# Minibinder design against a Campylobacterales ankyrin repeat domain-containing protein

Target sequence: MITLSADEEKRYIELQQMALDFARSGETSTLQSMIKSGLPIELKDSRGNTLLMLSAYNGNYETSKMLVEMGADVNSVNDHGHSIIAGVAFKGYLDICKLLVENGVIIDNRFSKSPIVFASMFGRSEIVSYLQSLDSDKNSFFQAIMLRLSIFIKTFRKK

Starting binder sequence: MASEELDEILDDFPKDAVELAKELKRYRSRGDPSEEFKRALRRLFKIRRIVKREFRRDFDDDPDDEEDDEDEEDELERFLRRR

Co-folded model of the target and the binder:
Amino acid sequence: MITLSADEEKRYIELQQMALDFARSGETSTLQSMIKSGLPIELKDSRGNTLLMLSAYNGNYETSKMLVEMGADVNSVNDHGHSIIAGVAFKGYLDICKLLVENGVIIDNRFSKSPIVFASMFGRSEIVSYLQSLDSDKNSFFQAIMLRLSIFIKTFRKK
Amino acid sequence: MASEELDEILDDFPKDAVELAKELKRYRSRGDPSEEFKRALRRLFKIRRIVKREFRRDFDDDPDDEEDDEDEEDELERFLRRR
Repeated sequence: MITLSADEEKRYIELQQMALDFARSGETSTLQSMIKSGLPIELKDSRGNTLLMLSAYNGNYETSKMLVEMGADVNSVNDHGHSIIAGVAFKGYLDICKLLVENGVIIDNRFSKSPIVFASMFGRSEIVSYLQSLDSDKNSFFQAIMLRLSIFIKTFRKK
Repeated sequence: MASEELDEILDDFPKDAVELAKELKRYRSRGDPSEEFKRALRRLFKIRRIVKREFRRDFDDDPDDEEDDEDEEDELERFLRRR
């Protein structure tokens, strides 16, 4: 007997799309149940974004925490090579940034991938300060520039 | 393709950041922005637009971010018109 029909395969694909959407929207309990029932925790969308990456980018702290606690890889990168923490730094979610660091994220210092560079460009001065506090070379000339830039750029956001 | 563009633009970012920091220091001391400061700031905002485009394309961005973009561009335009 063939184990899957075309309809069954289509439904499985639809369930995977729903899970990706639940990560984006922050549906923590539903997504957790799907993973416990066998949904791959490292499921990726067509751009290589994992469930954790989608939840983190959209500011869904509780969903992100649940995924990390269930063993999601904090170091995944998408098809463009962008890390979870780079996207979080761009968006300005300090709580998720801390979650990732506390769970062993590896920070890429190349300028085109750097969370500090992205946080600085977009005025996320709390994230710049936090990430710099983790670096033993806190007094470097470049670090001082990144913080000062972030504070100035922040003035262009709505007060 | 957009990833290659970002890599090329950010190769020079340390130089761009140093120049902008120098001009920011001069601006804080003088109280008015030089044409060099305005040029450096325009360049940074161009880079920011490329970064935004790449991340938003990758992650199916939130419509609320578009409203914040408009406010920032208005503030930049006001700044660039000074003197």

All structures and effects on binding described here are computed predictions, not measurements.

## Step 1: L to F at position 6, D to G at position 58

This pair seems to help predicted binding. In binder helix 1, L6 only grazes the target, whereas F6 packs against target H82, S112 and F118. In helix 2, G58 gives up side-chain hydrogen bonds to target N78 and H80 but reaches N78 through its backbone. Either mutation could be responsible, and both enter the parent, the best design so far.

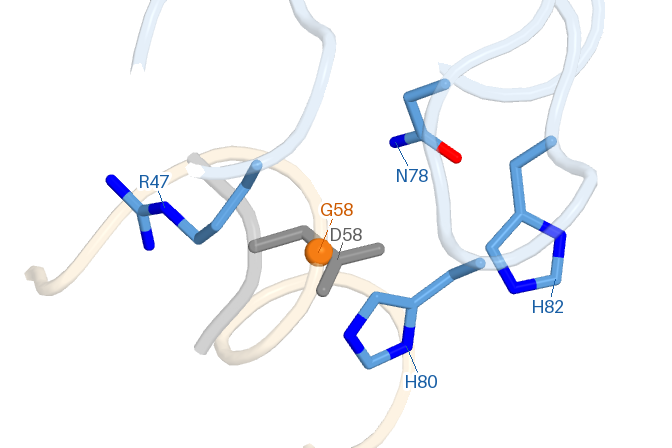
D to G at position 58 beside target R47, N78, H80 and H82, with the old residue gray, the new orange and the target blue. In every panel, a dashed line is a polar contact in that particular model; only those that persist from model to model count as bonds in the text.

## Step 2: I to V at position 47, F to R at position 55

Predicted affinity turns out far lower, so the parent stays. On helix 2, I47 covers target M121, and F55 sits among target H82, F90 and F118. The variant cannot be placed reliably, leaving its contacts unknown, but burying a charge among those rings is plausibly costly.

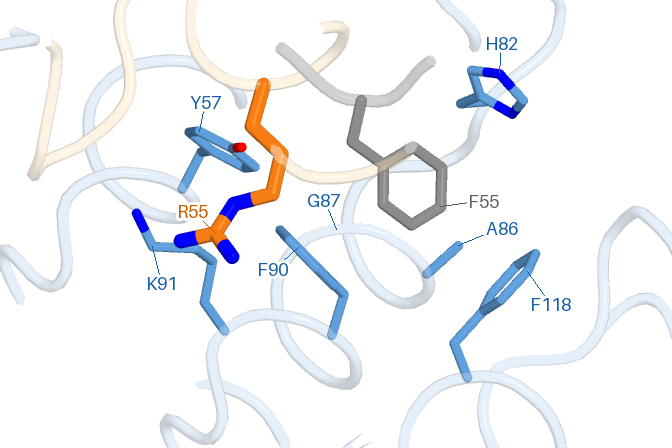
F to R at position 55, overlaid on the parent's pose, near target H82, F90 and F118.

## Step 3: F to I at position 13, F to Y at position 45

With these mutations, modelled binding weakens sharply, and both are dropped. F13 in helix 1 spans target V117, M121 and M146, while the smaller I13 reaches only V117. Y45 in helix 2 keeps target F156 and adds I153, making the lost ring at position 13 the likelier cause.

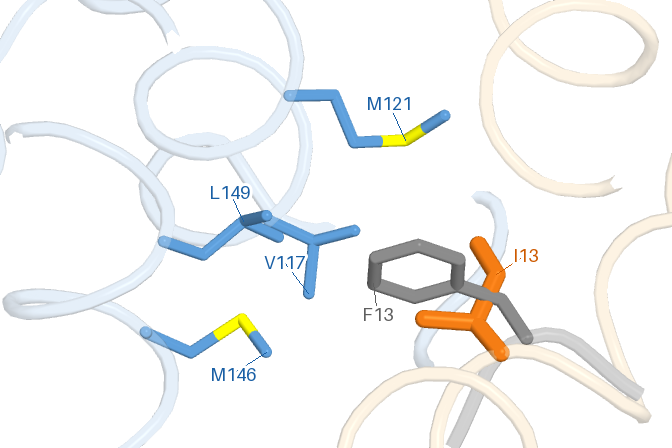
F to I at position 13, with target V117, M121, M146 and L149.

## Step 4: L to A at position 24, E to Q at position 75

The pair seems to hurt predicted binding and is set aside. Shortening L24 in helix 1 removes its contact with target F152. In helix 3, Q75 packs against target F156 and hydrogen-bonds to its backbone, where E75 only brushes it, yet that apparently does not compensate.

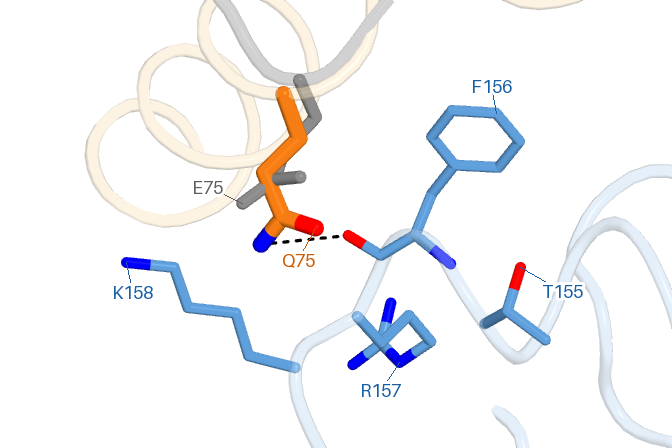
E to Q at position 75, with target T155, F156, R157 and K158.

## Step 5: K to Q at position 52, E to F at position 75

Computed affinity comes out lower, and the parent stands. Q52 in helix 2 retains the lysine's packing against target F90 and F122, while F75 spreads over target F152, I153, F156 and R157. Although binder F6 loses target S112, the contacts do not readily explain the decline.

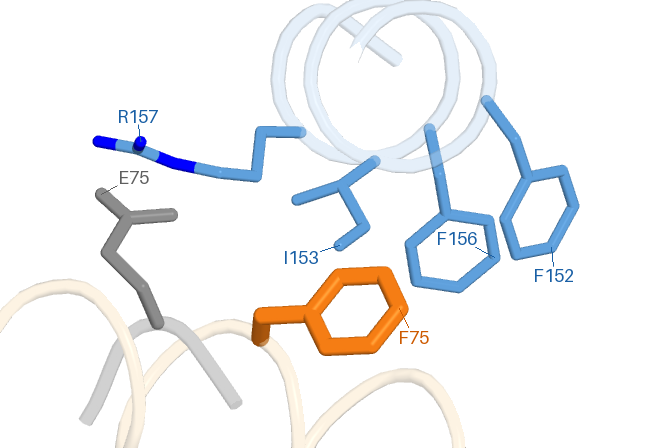
E to F at position 75, with target F152, I153, F156 and R157.

## Step 6: V to W at position 51, F to W at position 55

With two tryptophans in helix 2, predicted binding weakens greatly, and neither is kept. W51 adds target F90 to the valine's contacts, and W55 trades target F118 for Y57, A86 and G87. Binder F6 loses target H82 and F118, suggesting that the added bulk displaces helix 1.

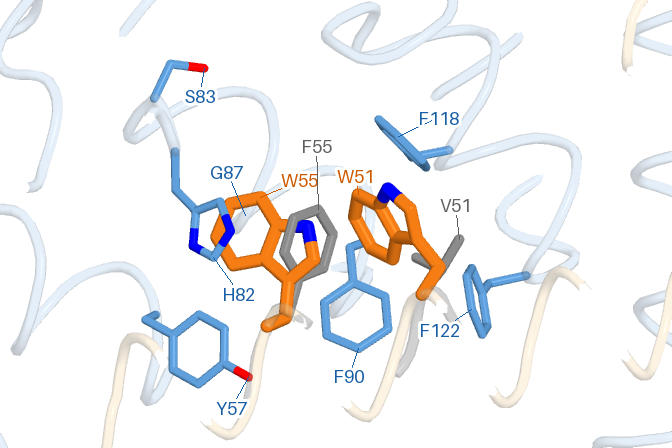
V to W at position 51 and F to W at position 55, with target Y57, H82, F90, F118 and F122.

## Step 7: K to V at position 25, F to L at position 37

These mutations seem not to matter for predicted binding, so the parent is retained. Position 25 in helix 1 has no stable target contact either way. In helix 2, L37 loses only the ring's marginal touch on target F152, which may be why little changes.

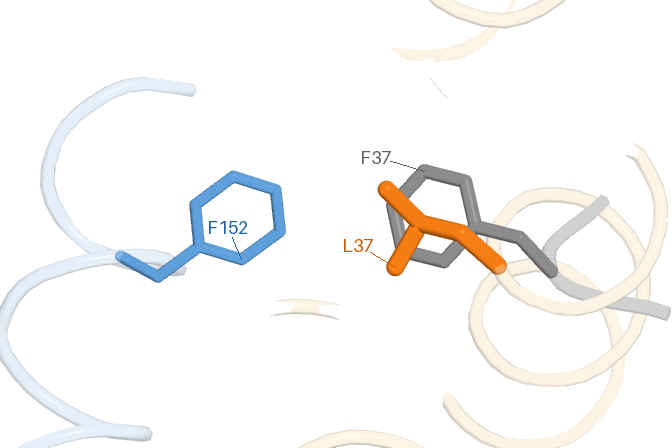
F to L at position 37, with target F152.

## Step 8: L to A at position 20, E to D at position 75

Modelled affinity turns out lower, and the pair is discarded. Locally it looks favorable: A20 in helix 1 settles against target L149, which L20 only skims, and D75 gains a salt bridge to target R157. The cost may lie elsewhere, as binder F13, V18 and I47 lose target V117, I145 and M121, respectively.

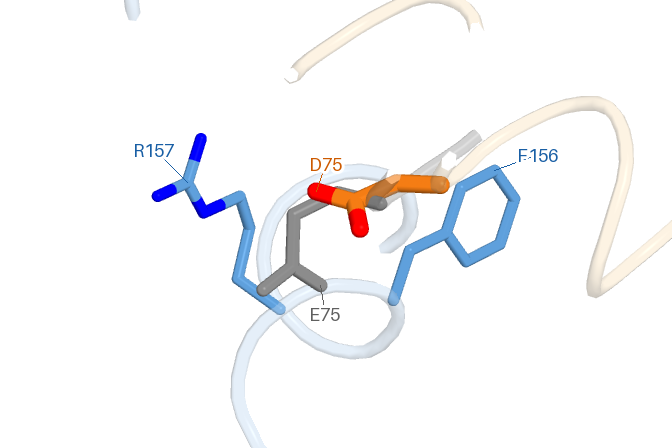
E to D at position 75, with target F156 and R157.

## Step 9: R to Q at position 48, R to E at position 57

With these helix 2 mutations, predicted binding improves, and the variant becomes the parent. Q48 packs less against target M121 but preserves the hydrogen bond to its backbone and the contact with target F122. E57 keeps the backbone hydrogen bond to target R47. A negative charge may suit that arginine's surroundings better, though neither mutation is tested alone.

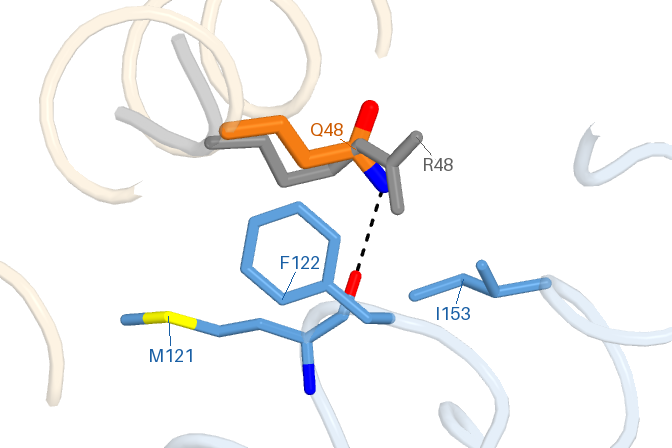
R to Q at position 48, with target M121, F122 and I153.

## Step 10: F to M at position 37, R to S at position 82

This combination appears to hurt computed binding and is dropped. In the current parent, F37 rests against target F152, a contact the flexible M37 fails to hold. Binder position 82 in helix 3 only grazes target F156 either way, so the missing ring is the more apparent explanation.

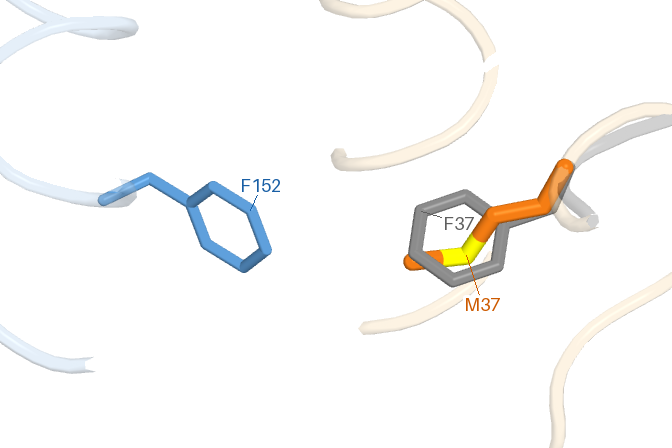
F to M at position 37, with target F152.

## Step 11: F to R at position 55, F to Y at position 59

Predicted affinity is far lower, and the parent stays. F59, ending helix 2, lies against target M53, Y57, H82 and G87, next to the site binder F55 fills. No dependable pose emerges for the variant. Both designs carrying R55 behave this way, casting suspicion on the arginine and leaving Y59 unresolved.

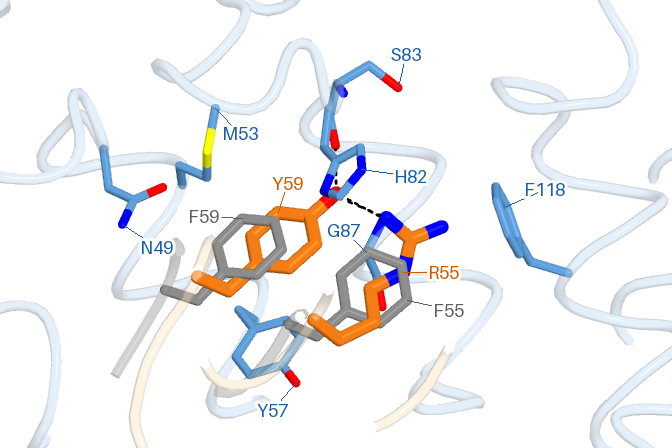
F to R at position 55 and F to Y at position 59, with target M53, Y57, H82 and F118.

## Step 12: P to V at position 14, K to R at position 52

With this pair, modelled binding weakens, and neither is adopted. In helix 1, V14 exchanges the proline's contact with target F111 for V117 and F142. R52 still lies against target F90 and F122 but approaches target K158, possibly causing repulsion. Binder M1 also loses its backbone hydrogen bond to target D79.

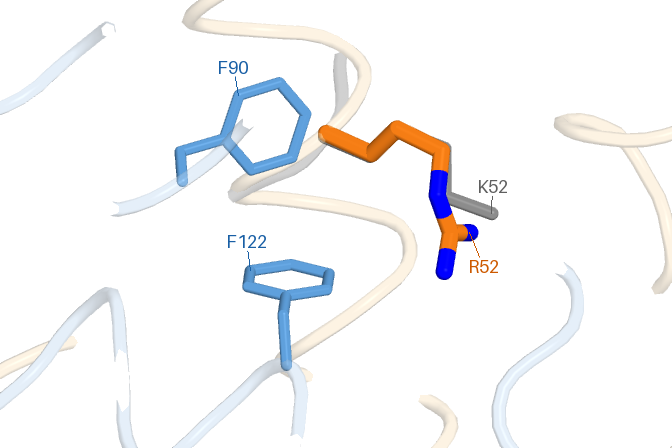
K to R at position 52, with target F90 and F122.

## Step 13: L to V at position 10, K to R at position 52

These mutations seem to make little difference to predicted binding, so the parent remains. V10 in helix 1 keeps target S112 and swaps M121 for F111. R52 preserves the lysine's packing, this time without approaching target K158. Arginine thus looks tolerable here, and the preceding decline may depend on V14.

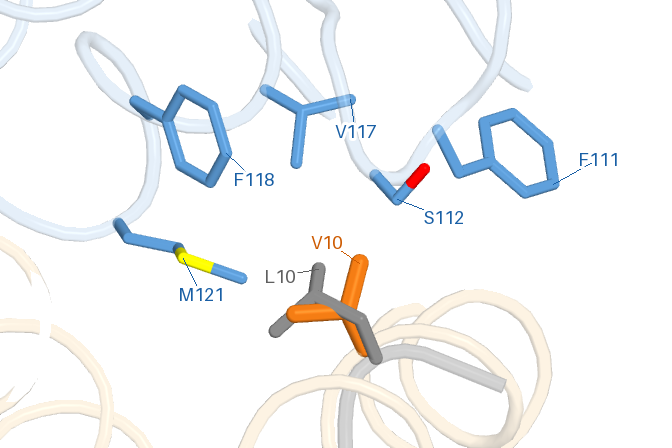
L to V at position 10, with target F111, S112 and M121.

## Step 14: M to W at position 1, R to K at position 78

Computed affinity turns out much lower, and both are rejected. At the binder's N terminus, W1 loses the backbone hydrogen bond to target D79. In helix 3, K78 avoids the arginine's proximity to target K158, which should ease repulsion. The lost terminal bond may matter, but hardly explains so large a drop.

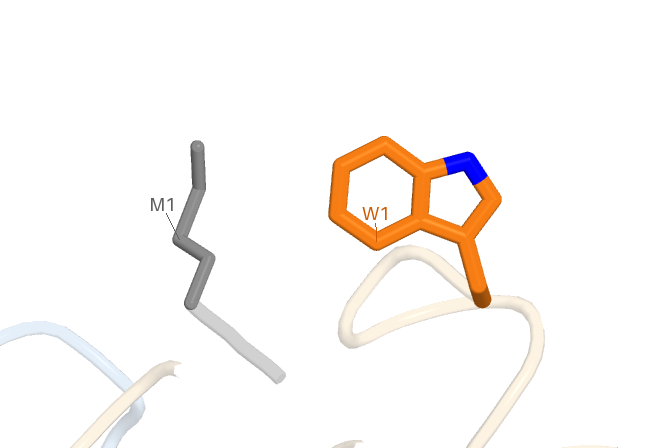
M to W at position 1, with the parent overlaid on the variant's pose.

## Step 15: I to S at position 47, F to W at position 59

With these mutations, predicted binding declines, leaving the parent in place. S47 still meets target M121 but offers less hydrophobic surface. W59 gains a hydrogen bond to target N49 while leaving M53, and binder G58 loses its bond to target N78. Either thinner packing or a shifted helix end could be responsible.

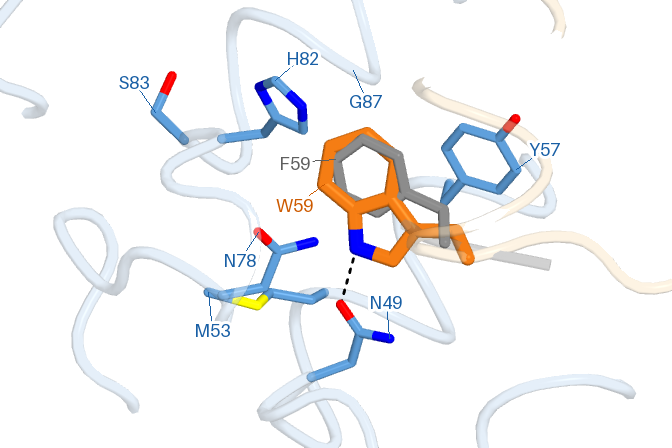
F to W at position 59, with target N49, M53, Y57 and N78.

## Step 16: L to R at position 20, E to S at position 54

The pair seems to hurt modelled binding badly and is discarded. R20 abandons the leucine's contact with target L149. In helix 2, E54 hydrogen-bonds to target H80 and H82, whereas the shorter S54 reaches only H82. Weakening two separate patches may account for the large loss.

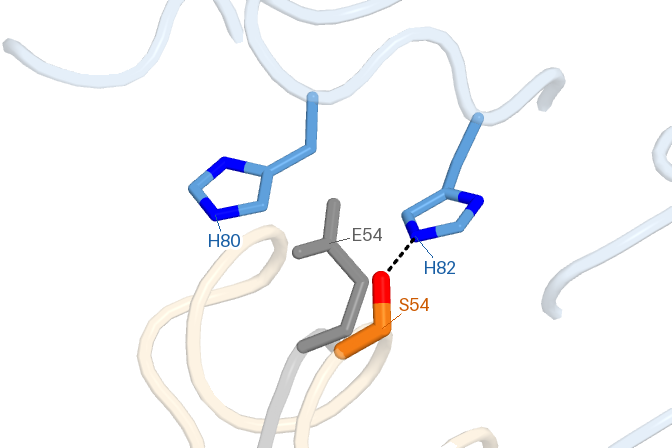
E to S at position 54, with target H80 and H82.

## Step 17: F to Y at position 55, F to L at position 59

Predicted affinity comes out far lower, so neither is retained. Y55 gains target Y57 and G87 but loses F118, while L59 gains target N49 but loses H82 and G87. Though conservative, these swaps apparently disturb a close fit around the two phenylalanines.

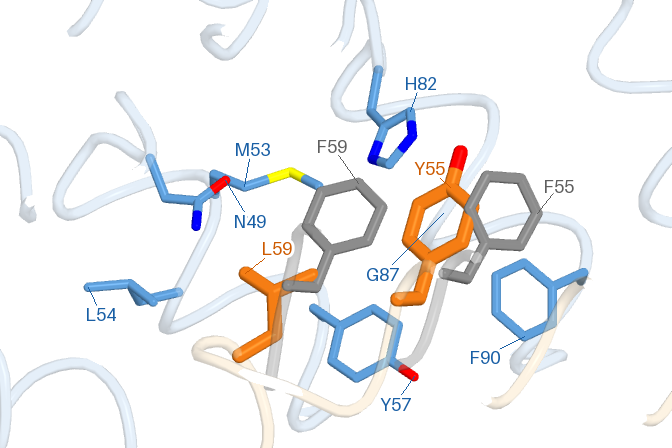
F to Y at position 55 and F to L at position 59, with target M53, Y57, H82 and F90.

## Step 18: F to W at position 6, E to Q at position 54

With this pair, computed binding weakens, and the parent is kept. W6 holds target F118 but loses H82. Q54 replaces the glutamate's hydrogen bonds to target H80 and H82 with a backbone bond to H82. Both mutations loosen contact with that histidine, a plausible shared cause.

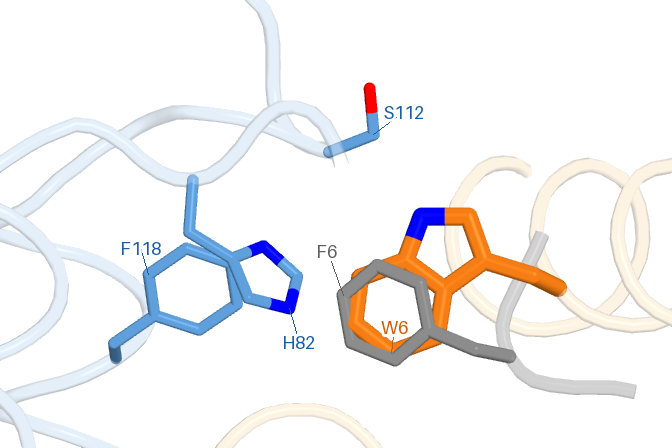
F to W at position 6, with target H82, S112 and F118.

## The best design and what the target favors

The best predicted binder comes from step 9. It carries L to F at position 6, R to Q at position 48, R to E at position 57 and D to G at position 58.

Final binder sequence: MASEEFDEILDDFPKDAVELAKELKRYRSRGDPSEEFKRALRRLFKIQRIVKREFREGFDDDPDDEEDDEDEEDELERFLRRR

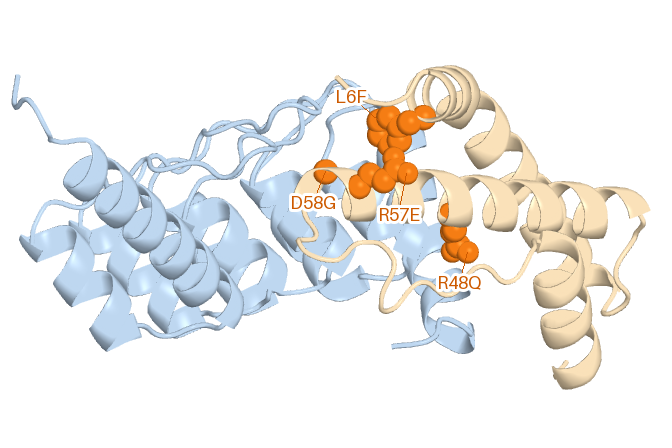
The final complex, with the target pale blue, the binder pale orange and side chains that differ from the start as orange spheres.

The predictions favor phenylalanine at binder positions 6, 55 and 59, around target H82, and at position 13, against target V117, M121 and M146. They also favor keeping hydrophobic binder L20, L24 and F37 along target L149 and F152, and I47 and a compact V51 against target M121. Because mutations come in pairs, these individual preferences are inferences.

Among polar contacts, the models favor binder E54 bridging target H80 and H82, and backbone hydrogen bonds from binder M1 and G58. Binder Q48 with E57 is preferred to two arginines. The predictions argue against a positive charge at position 55, tryptophans crowding helix 2, and trading established packing for extra contacts at position 75.